A glutamate in the middle of an acidic helix gives this binding site its character: its neighbours on the same face are mostly acidic too, so positive charge on a binder has natural partners here. The target is an MmcQ/YjbR family DNA-binding protein from Actinomycetes, and the binder is a nanobody. Structures and outcomes alike come from a structure prediction model; no assay has measured any of them.

Target sequence: MRFRVGRLVYAAFYQDDTIMGFGFPREERAALVASEPEKFLMPRPSDMRYRWVCVRLDALDVEELRELLVDAWRMCVPKKVAAAYEG

Starting nanobody sequence: QVQLQESGGGLVQAGGSLRLSCAASERRLSRHAMGWFRQGPGKEREFAAAITAFVGNTYYADSVKGRFTISRDNDKNTVYLQMNSLKPDDTAVYYCAALSPNLDDEDDLLSLVRYWGQGTQVTVSS

A model of the two together, with the target as the first chain:
């Protein structure tokens, strides 16, 4: 399953929905993974060129999942649209 | 429920220094870029400084470069703004903000704000 803004994918689910990939800055992702390595994962090699990182879904509650998805979505939309949607 | 709480504001003479602090209520904010915005009398709220979550890249408005320094301590879930060489034009309510993790030099950083603090007054007298 993939979450999209137009042609841009901002989240995708792997391994029978146990791993979620989501939009995240490339320069920040290695440190994110290092900060919680049981929770966050570097993307598979084919995805390393994208602004992308992965997380184990069983390590998230609903609020954290929502926050990650909103931040990934904001990377794909114009800032004015994102601000209006979030209120 | 995310809350940001600023402290350290007050009255200071021109040329003086203040250090603002911002405590975040939720640990998960350590993954957010953080920033300071300010609103002077009769003016629009404007960007002052921002810092990325992990790499620690910093961004400053031209009006404060060289005088203000943003920093963060993720263990204390706290962001700081060291303000030196203060001028009367720096008088404003200063707001801590949590921003989306992706900072972009070409974007209006105000549009990236996810959560606002309550604000702290800084008054610089001549």
């Amino acid at each position: 399953m993939r979450f999209r803004v137009g042609r841009l994918v901002y989240a995708a689910f792997y391994q029978d929905d146990t791993i979620m990939g989501f939009g995240f800055p490339r320069e920040e992702r290695a440190a994110l993974v290092a900060s919680e390595p049981e929770k966050f994962l570097m993307p598979r090699p084919s995805d390393m060129r994208y602004r992308w990182v992965c997380v184990r879904l069983d390590a998230l509650d609903v609020e954290e999942l929502r926050e990650l998805l909103v931040d990934a979505w904001r990377m794909c939309v114009p800032k004015k649209v994102a601000a209006a949607y979030e209120g | 429920q995310v809350q940001l709480q600023e402290s350290g504001g007050g009255l200071v003479q021109a040329g003086g220094s203040l250090r603002l602090s911002c405590a975040a209520s939720e640990r998960r904010l350590s993954r957010h870029a953080m920033g300071w915005f300010r609103q002077g009398p009769g003016k629009e709220r404007e960007f002052a400084a921002a810092i990325t979550a992990f790499v620690g890249n910093t961004y400053y408005a031209d009006s404060v470069k060289g005088r203000f320094t943003i920093s963060r301590d993720n263990d204390k879930n706290t962001v700081y703004l060291q303000m030196n060489s203060l001028k009367p034009d720096d008088t404003a309510v200063y707001y801590c903000a949590a921003l989306s993790p992706n900072l972009d030099d070409e974007d209006d950083l105000l549009s990236l704000v996810r959560y606002w603090g309550q604000g702290t007054q800084v008054t610089v007298s001549s």

Residues are numbered sequentially along each chain, not by an antibody scheme. The central glutamate is the target's E67, with E63, E64 and D71 close by. Around this patch lie a small hydrophobic area (A31, L32), the acidic E28, and the basic R74 and K79. In the starting binder, R28, R31 and H32 of CDR1 meet the acidic helix, CDR2 lies along E28, and CDR3 reaches D71, R74, M75 and K79. Each mutant below is built on the template, the best design so far, and is compared with it.

**Mutant 1: A53R/N102H**

A53, in CDR2, makes a backbone hydrogen bond to the target's E28. N102, in CDR3, rests against M75. The double mutant replaces them with arginine and histidine. Predicted affinity for the A53R/N102H variant goes up, and it becomes the template. R53 keeps the backbone bond to E28. H102 still meets M75 and now also touches G23, F24 and P25, with a side-chain hydrogen bond to the backbone of G23. The larger, aromatic histidine probably covers more of the target than asparagine, but the two substitutions are not separated.

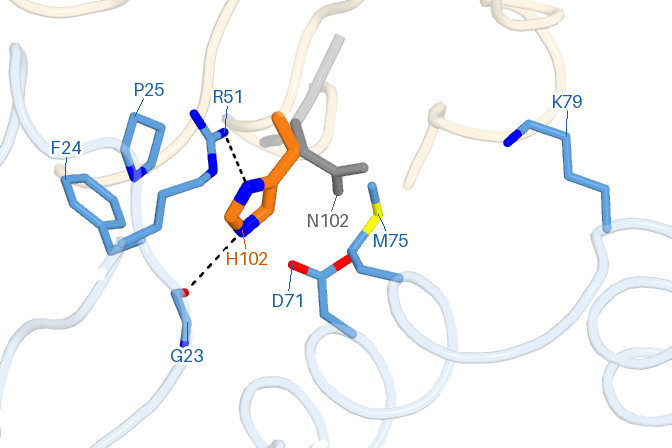
Close-up of N102H, with the old side chain in gray, the new one in orange and target residues in blue, including F24, P25 and M75. Throughout, dashed lines are the polar contacts of just the one model drawn; the text counts only contacts that most of the models share.

**Mutant 2: R28T/L112Q**

R28, in CDR1, forms salt bridges with D61 and E67 and lies against E64. L112, in CDR3, contacts M75. The substitutions bring in threonine and glutamine. From what the model says, R28T/L112Q likely diminishes binding, and by a large margin, so the template stays. The model no longer places either new residue with confidence. Threonine carries no charge to offer the acidic residues, which may explain part of the loss, though L112Q could share the blame.

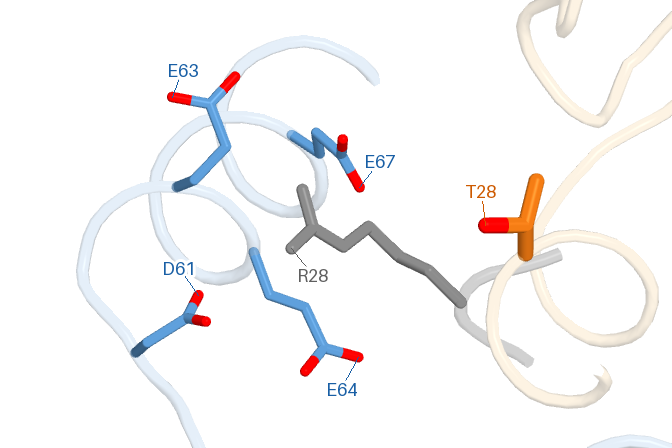
Close-up of R28T beside the target's D61, E63, E64 and E67.

**Mutant 3: R53S/Y115T**

R53 contributes its backbone hydrogen bond to E28. Y115, in CDR3, hydrogen-bonds to E67 and lies against it. Here they become serine and threonine. In this model the pair renders the binder far less sticky toward the target, and the template is kept. S53 has only a faint contact with E28, and T115 has no steady contact at all. Threonine is much smaller than tyrosine and lacks its ring, a likely reason that E67 loses this partner. The pair does not show which substitution costs more.

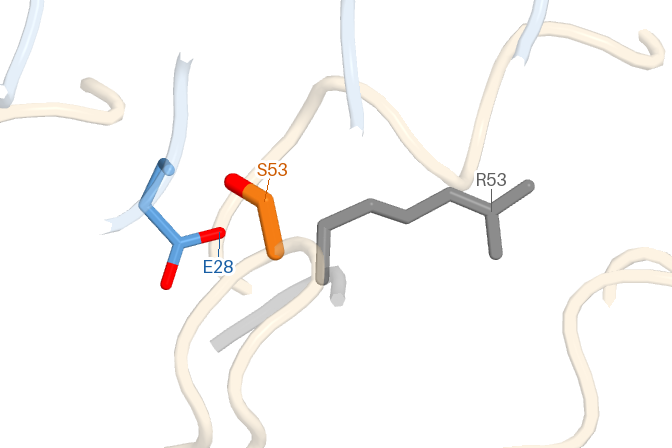
Close-up of R53S beside the target's E28.

**Mutant 4: R53P/F54L/V55I/S100Y**

Three neighbours in CDR2 change together with one residue in CDR3. R53, F54 and V55 all make backbone hydrogen bonds to E28; F54 also covers A31, L32 and S35, and V55 touches E27 and E28. S100 makes only slight contact with D71 and M75. If R53P/F54L/V55I/S100Y goes ahead, the model expects the template to be outperformed, and this mutant takes its place. P53 touches E28 through its side chain, L54 and I55 keep their backbone bonds, and L54 still covers A31 and L32. Y100 now lies against D71 and R74. Its large aromatic side chain plausibly adds contact that serine cannot, but the gain belongs to the set of four.

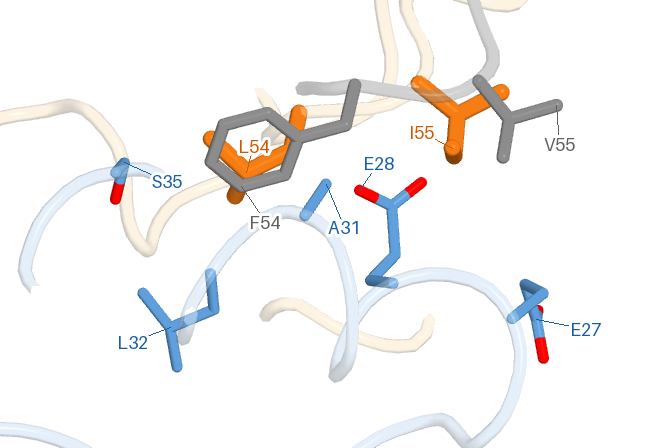
Close-up of F54L and V55I beside the target's E27, E28, A31, L32 and S35.

**Mutant 5: R27H/R31K/H32R/L54R**

Three of these positions are in CDR1. R27 pairs with E63 and also touches E64; R31 forms salt bridges with E67 and D71 and touches L68; H32 hydrogen-bonds to E67. In CDR2, L54 covers A31 and L32. The mutant is predicted to be a much weaker binder, so the template stands. None of the four new residues is placed with confidence. R31K and H32R keep or add positive charge, whereas L54R puts a charge where the target is hydrophobic, a plausible fault that this combination cannot isolate.

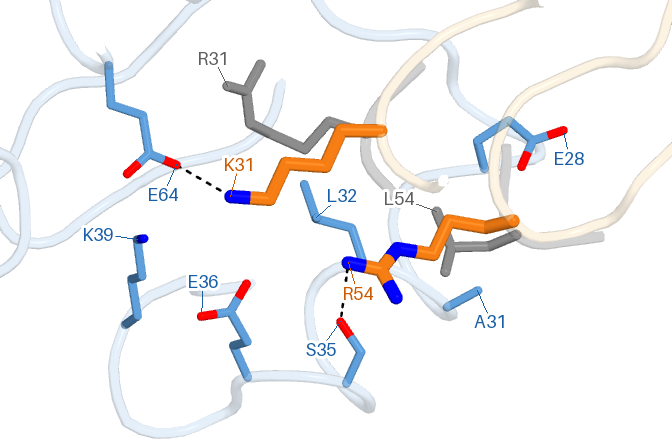
Close-up of R31K and L54R, with target residues including E28, A31, L32 and E64.

**Mutant 6: L54Y/H102S**

L54 holds its backbone bond to E28 and covers A31 and L32, while H102 touches R74 and M75. Tyrosine and serine replace them. Following L54Y/H102S, predicted binding to the target is about unaltered, and the template is retained. Y54 keeps the backbone bond and still covers A31 and L32, adding contact with E28. S102 keeps M75 but loses R74. Tyrosine's ring probably serves this surface about as well as leucine does, although a small gain at one position could be hiding a small loss at the other.

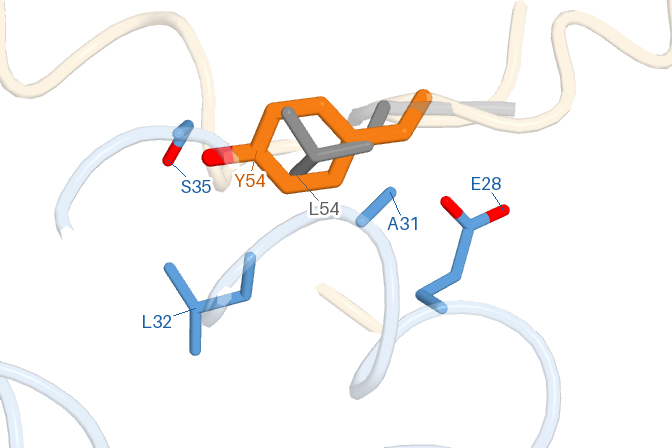
Close-up of L54Y beside the target's E28, A31, L32 and S35.

**Mutant 7: R114Y/Y115H**

These neighbours sit late in CDR3. R114 forms a salt bridge with D71, lies against V70, and hydrogen-bonds through its side chain to the backbone of E67. Y115 hydrogen-bonds to E67. Predicted affinity for the R114Y/Y115H variant goes down sharply, and the template remains. The whole binder shifts on the target: Y114 now meets R74 and E86, and H115 makes only slight contact with the same two residues. Tyrosine has no positive charge to pair with D71, which likely contributes, but the two substitutions cannot be told apart.

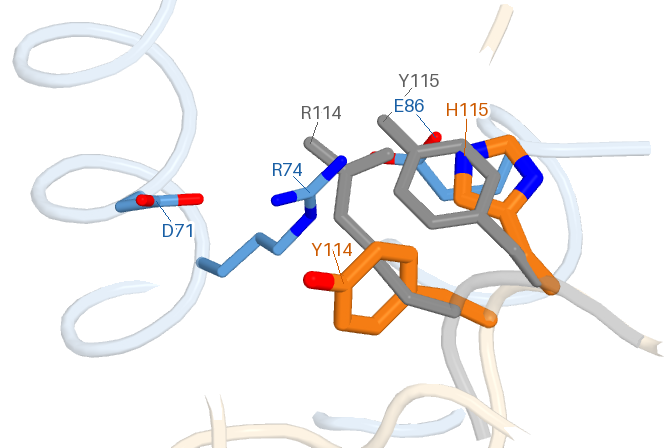
Close-up of R114Y and Y115H, with the old binder laid onto the new pose, beside the target's D71, R74 and E86.

**Mutant 8: E106D**

E106, in CDR3, forms a salt bridge with the target's R74. Aspartate replaces it. From what the model says, E106D likely has no real effect on binding, and the template is unchanged. D106 makes only slight contact with R74 and K79. Aspartate has the same charge on a shorter side chain, which may explain the looser contact; the unchanged outcome suggests that this salt bridge matters little here.

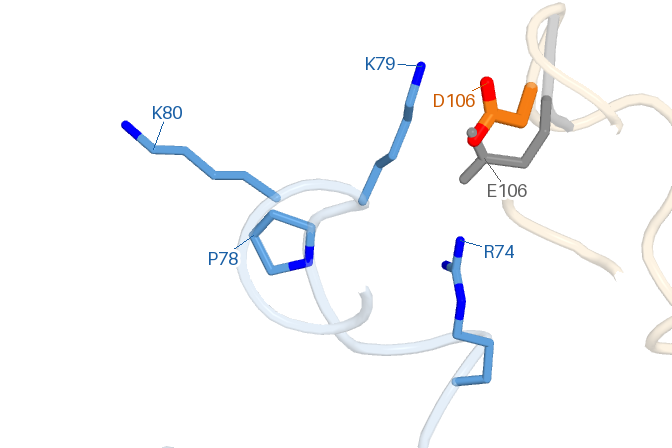
Close-up of E106D, with target residues including R74 and K79.

**Mutant 9: H32K**

H32, in CDR1, hydrogen-bonds to E67 and lies against it. Lysine replaces it, with no other change. In this model, H32K renders the binder stickier toward the target, and the mutant becomes the template. K32 forms salt bridges with both E67 and D71, while R31 turns from E67 to E36. A full positive charge between two acidic residues is the likely reason, and here the gain can be credited to a single substitution.

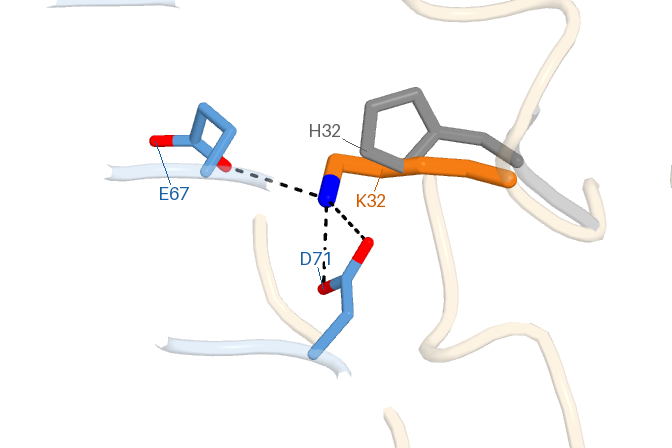
Close-up of H32K beside the target's E67 and D71.

**Mutant 10: R28K/R31T**

In the current template, R28 lies against E63 and E64. R31 forms salt bridges with E36 and E64 and touches F40, but it also sits near K39, which has the same charge. Lysine and threonine replace them. If R28K/R31T goes ahead, the template is expected to be outperformed, and this mutant succeeds it. K28 has no steady contact, T31 rests against L32 and L68, and R27 now forms salt bridges with D61 and E63. Relief from the like charge at K39 may help, but the two substitutions are not separated.

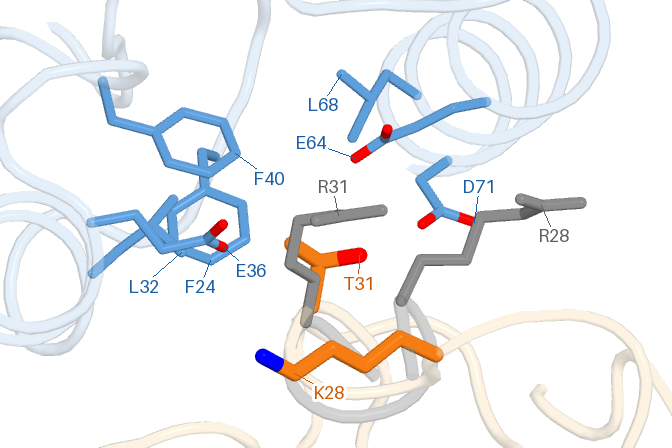
Close-up of R31T and R28K, with target residues including L32, F40, E64 and L68.

**Mutant 11: D105W/Y115K**

D105, in CDR3, forms a salt bridge with the target's R51. Y115 again hydrogen-bonds to E67. Tryptophan and lysine take their places. The model predicts that D105W/Y115K leaves the binder much weaker, so the template holds. Neither new residue finds a steady contact. Tryptophan has no charge to pair with R51, a likely part of the cost. Lysine could in principle pair with E67, yet no such contact appears: the right charge does not guarantee the right fit.

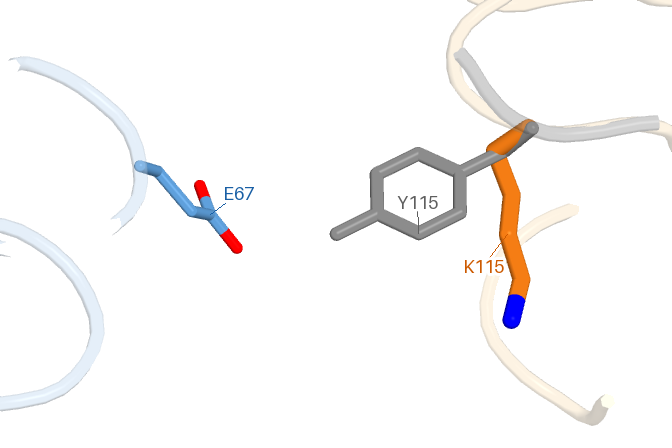
Close-up of Y115K beside the target's E67.

**Mutant 12: T31I/I55P**

T31 rests against L32 and L68. I55, in CDR2, makes a backbone hydrogen bond to E28 and touches it with its side chain. Isoleucine and proline replace them. Following T31I/I55P, predicted binding is greatly reduced, and the template is kept. I31 keeps L68 but loses L32, and P55 has no steady contact. Proline's ring restricts the backbone, which may be why the bond to E28 disappears, though T31I could also contribute.

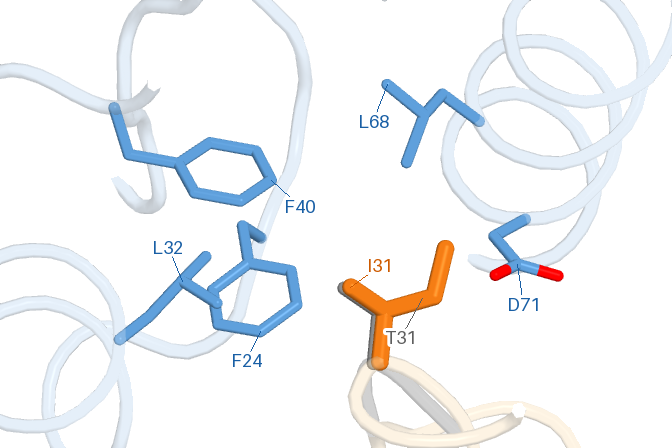
Close-up of T31I, with target residues including L32, F40 and L68.

**Mutant 13: I55L**

The same I55, with its backbone bond to E28, now becomes leucine on its own. Predicted affinity for the I55L variant stays about the same, and the template is unchanged. L55 keeps the backbone bond and touches both E27 and E28. The two side chains are alike in size and polarity, which likely accounts for the result.

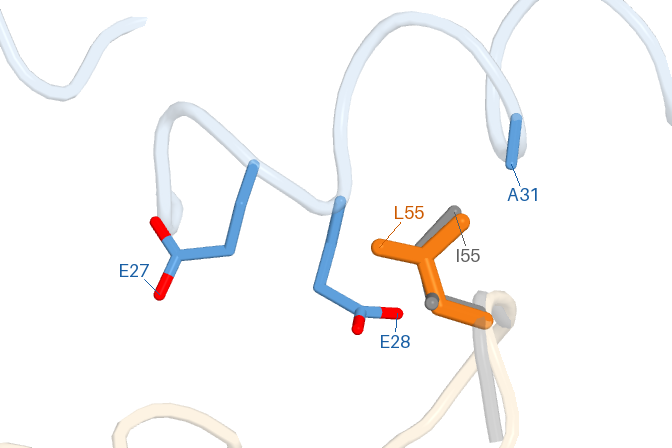
Close-up of I55L beside the target's E27, E28 and A31.

**Mutant 14: E106D**

This substitution returns on a newer template, where E106 again forms a salt bridge with R74. From what the model says, E106D likely has little or no effect on binding, and the template stays. D106 pairs with K79 instead, and nearby S111 loses its own contact with K79. The negative charge is retained and has two basic residues within reach, so one partner probably substitutes for the other.

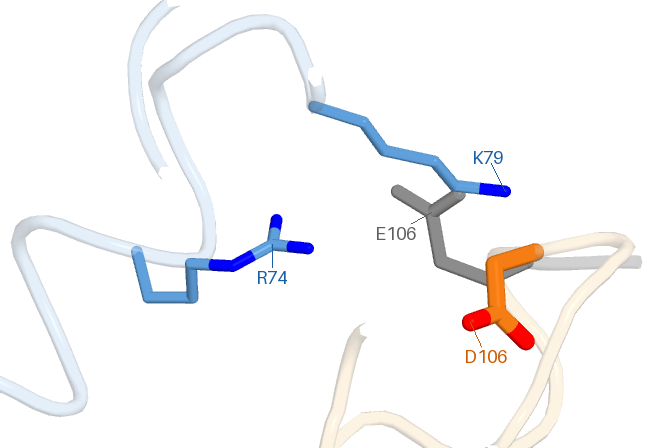
Close-up of E106D beside the target's R74 and K79.

**Mutant 15: K32T/I55K**

K32 forms salt bridges with E67 and D71. I55 holds its backbone bond to E28. Threonine and lysine replace them. The model renders K32T/I55K far less sticky toward the target, and the template is kept. T32 has no steady contact, whereas K55 keeps the backbone bond and touches E27 and E28. The contacts therefore point toward the lost charge at position 32 as the likelier cause, but the pair does not prove it.

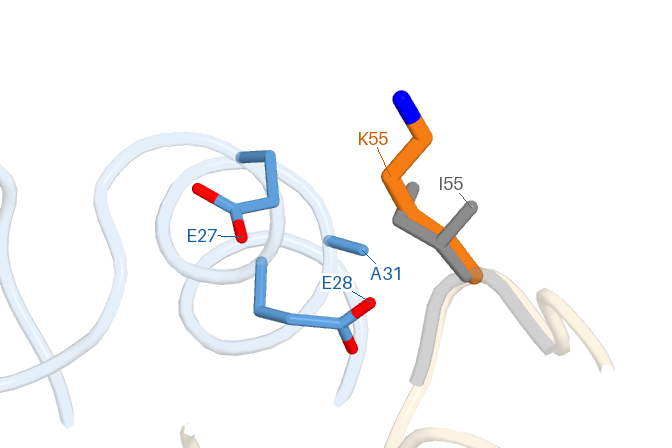
Close-up of I55K beside the target's E27, E28 and A31.

**Mutant 16: L54I**

L54 makes its backbone bond to E28 and covers A31 and L32. Isoleucine replaces it. If L54I goes ahead, the template is expected to be matched rather than beaten, so it stays. I54 keeps every one of those contacts. Isoleucine is as hydrophobic as leucine and similar in size, the likely reason for so little change.

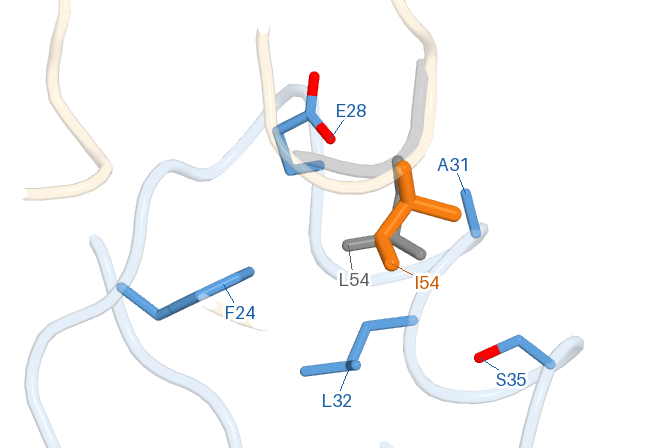
Close-up of L54I, with target residues including E28, A31, L32 and S35.

**The best design and what the target wants**

The best design overall is mutant 10, R28K/R31T, which is predicted to bind far better than the starting nanobody.

Final nanobody sequence: QVQLQESGGGLVQAGGSLRLSCAASERKLSTKAMGWFRQGPGKEREFAAAITPLIGNTYYADSVKGRFTISRDNDKNTVYLQMNSLKPDDTAVYYCAALYPHLDDEDDLLSLVRYWGQGTQVTVSS

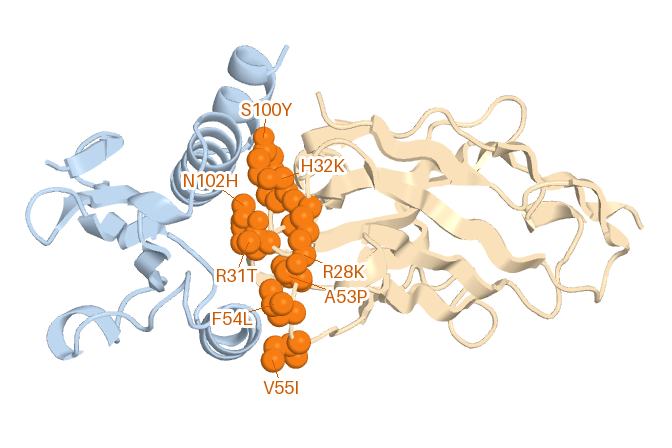
The whole final complex, with the target in pale blue, the binder in pale orange and the side chains that differ from the start as orange spheres.

The predictions favor positive charge in CDR1 facing the acidic helix. The clearest case is K32, which pairs with E67 and D71 and improves on histidine by itself. R27 pairs with D61 and E63 in the final model. Not every CDR1 position needs a charge, since T31 sits in the best design beside L32 and L68.

In CDR2, the predictions favor a backbone that stays bonded to E28 and a hydrophobic side chain at position 54 over A31 and L32. Leucine and isoleucine do equally well there, and tyrosine appears to be tolerated. Position 55 accepts isoleucine or leucine. Arginine at 54 and proline at 55 are best avoided, although each fails only in company.

In CDR3, Y115 beside E67 looks worth keeping: threonine, histidine and lysine all accompany large predicted losses, each alongside another substitution. R114, facing the acidic helix, and D105, opposite R51, deserve the same caution on thinner evidence. An aromatic residue at 100 belongs to a successful set. Position 106 needs only a negative charge near R74 and K79, where glutamate and aspartate are predicted to serve equally well.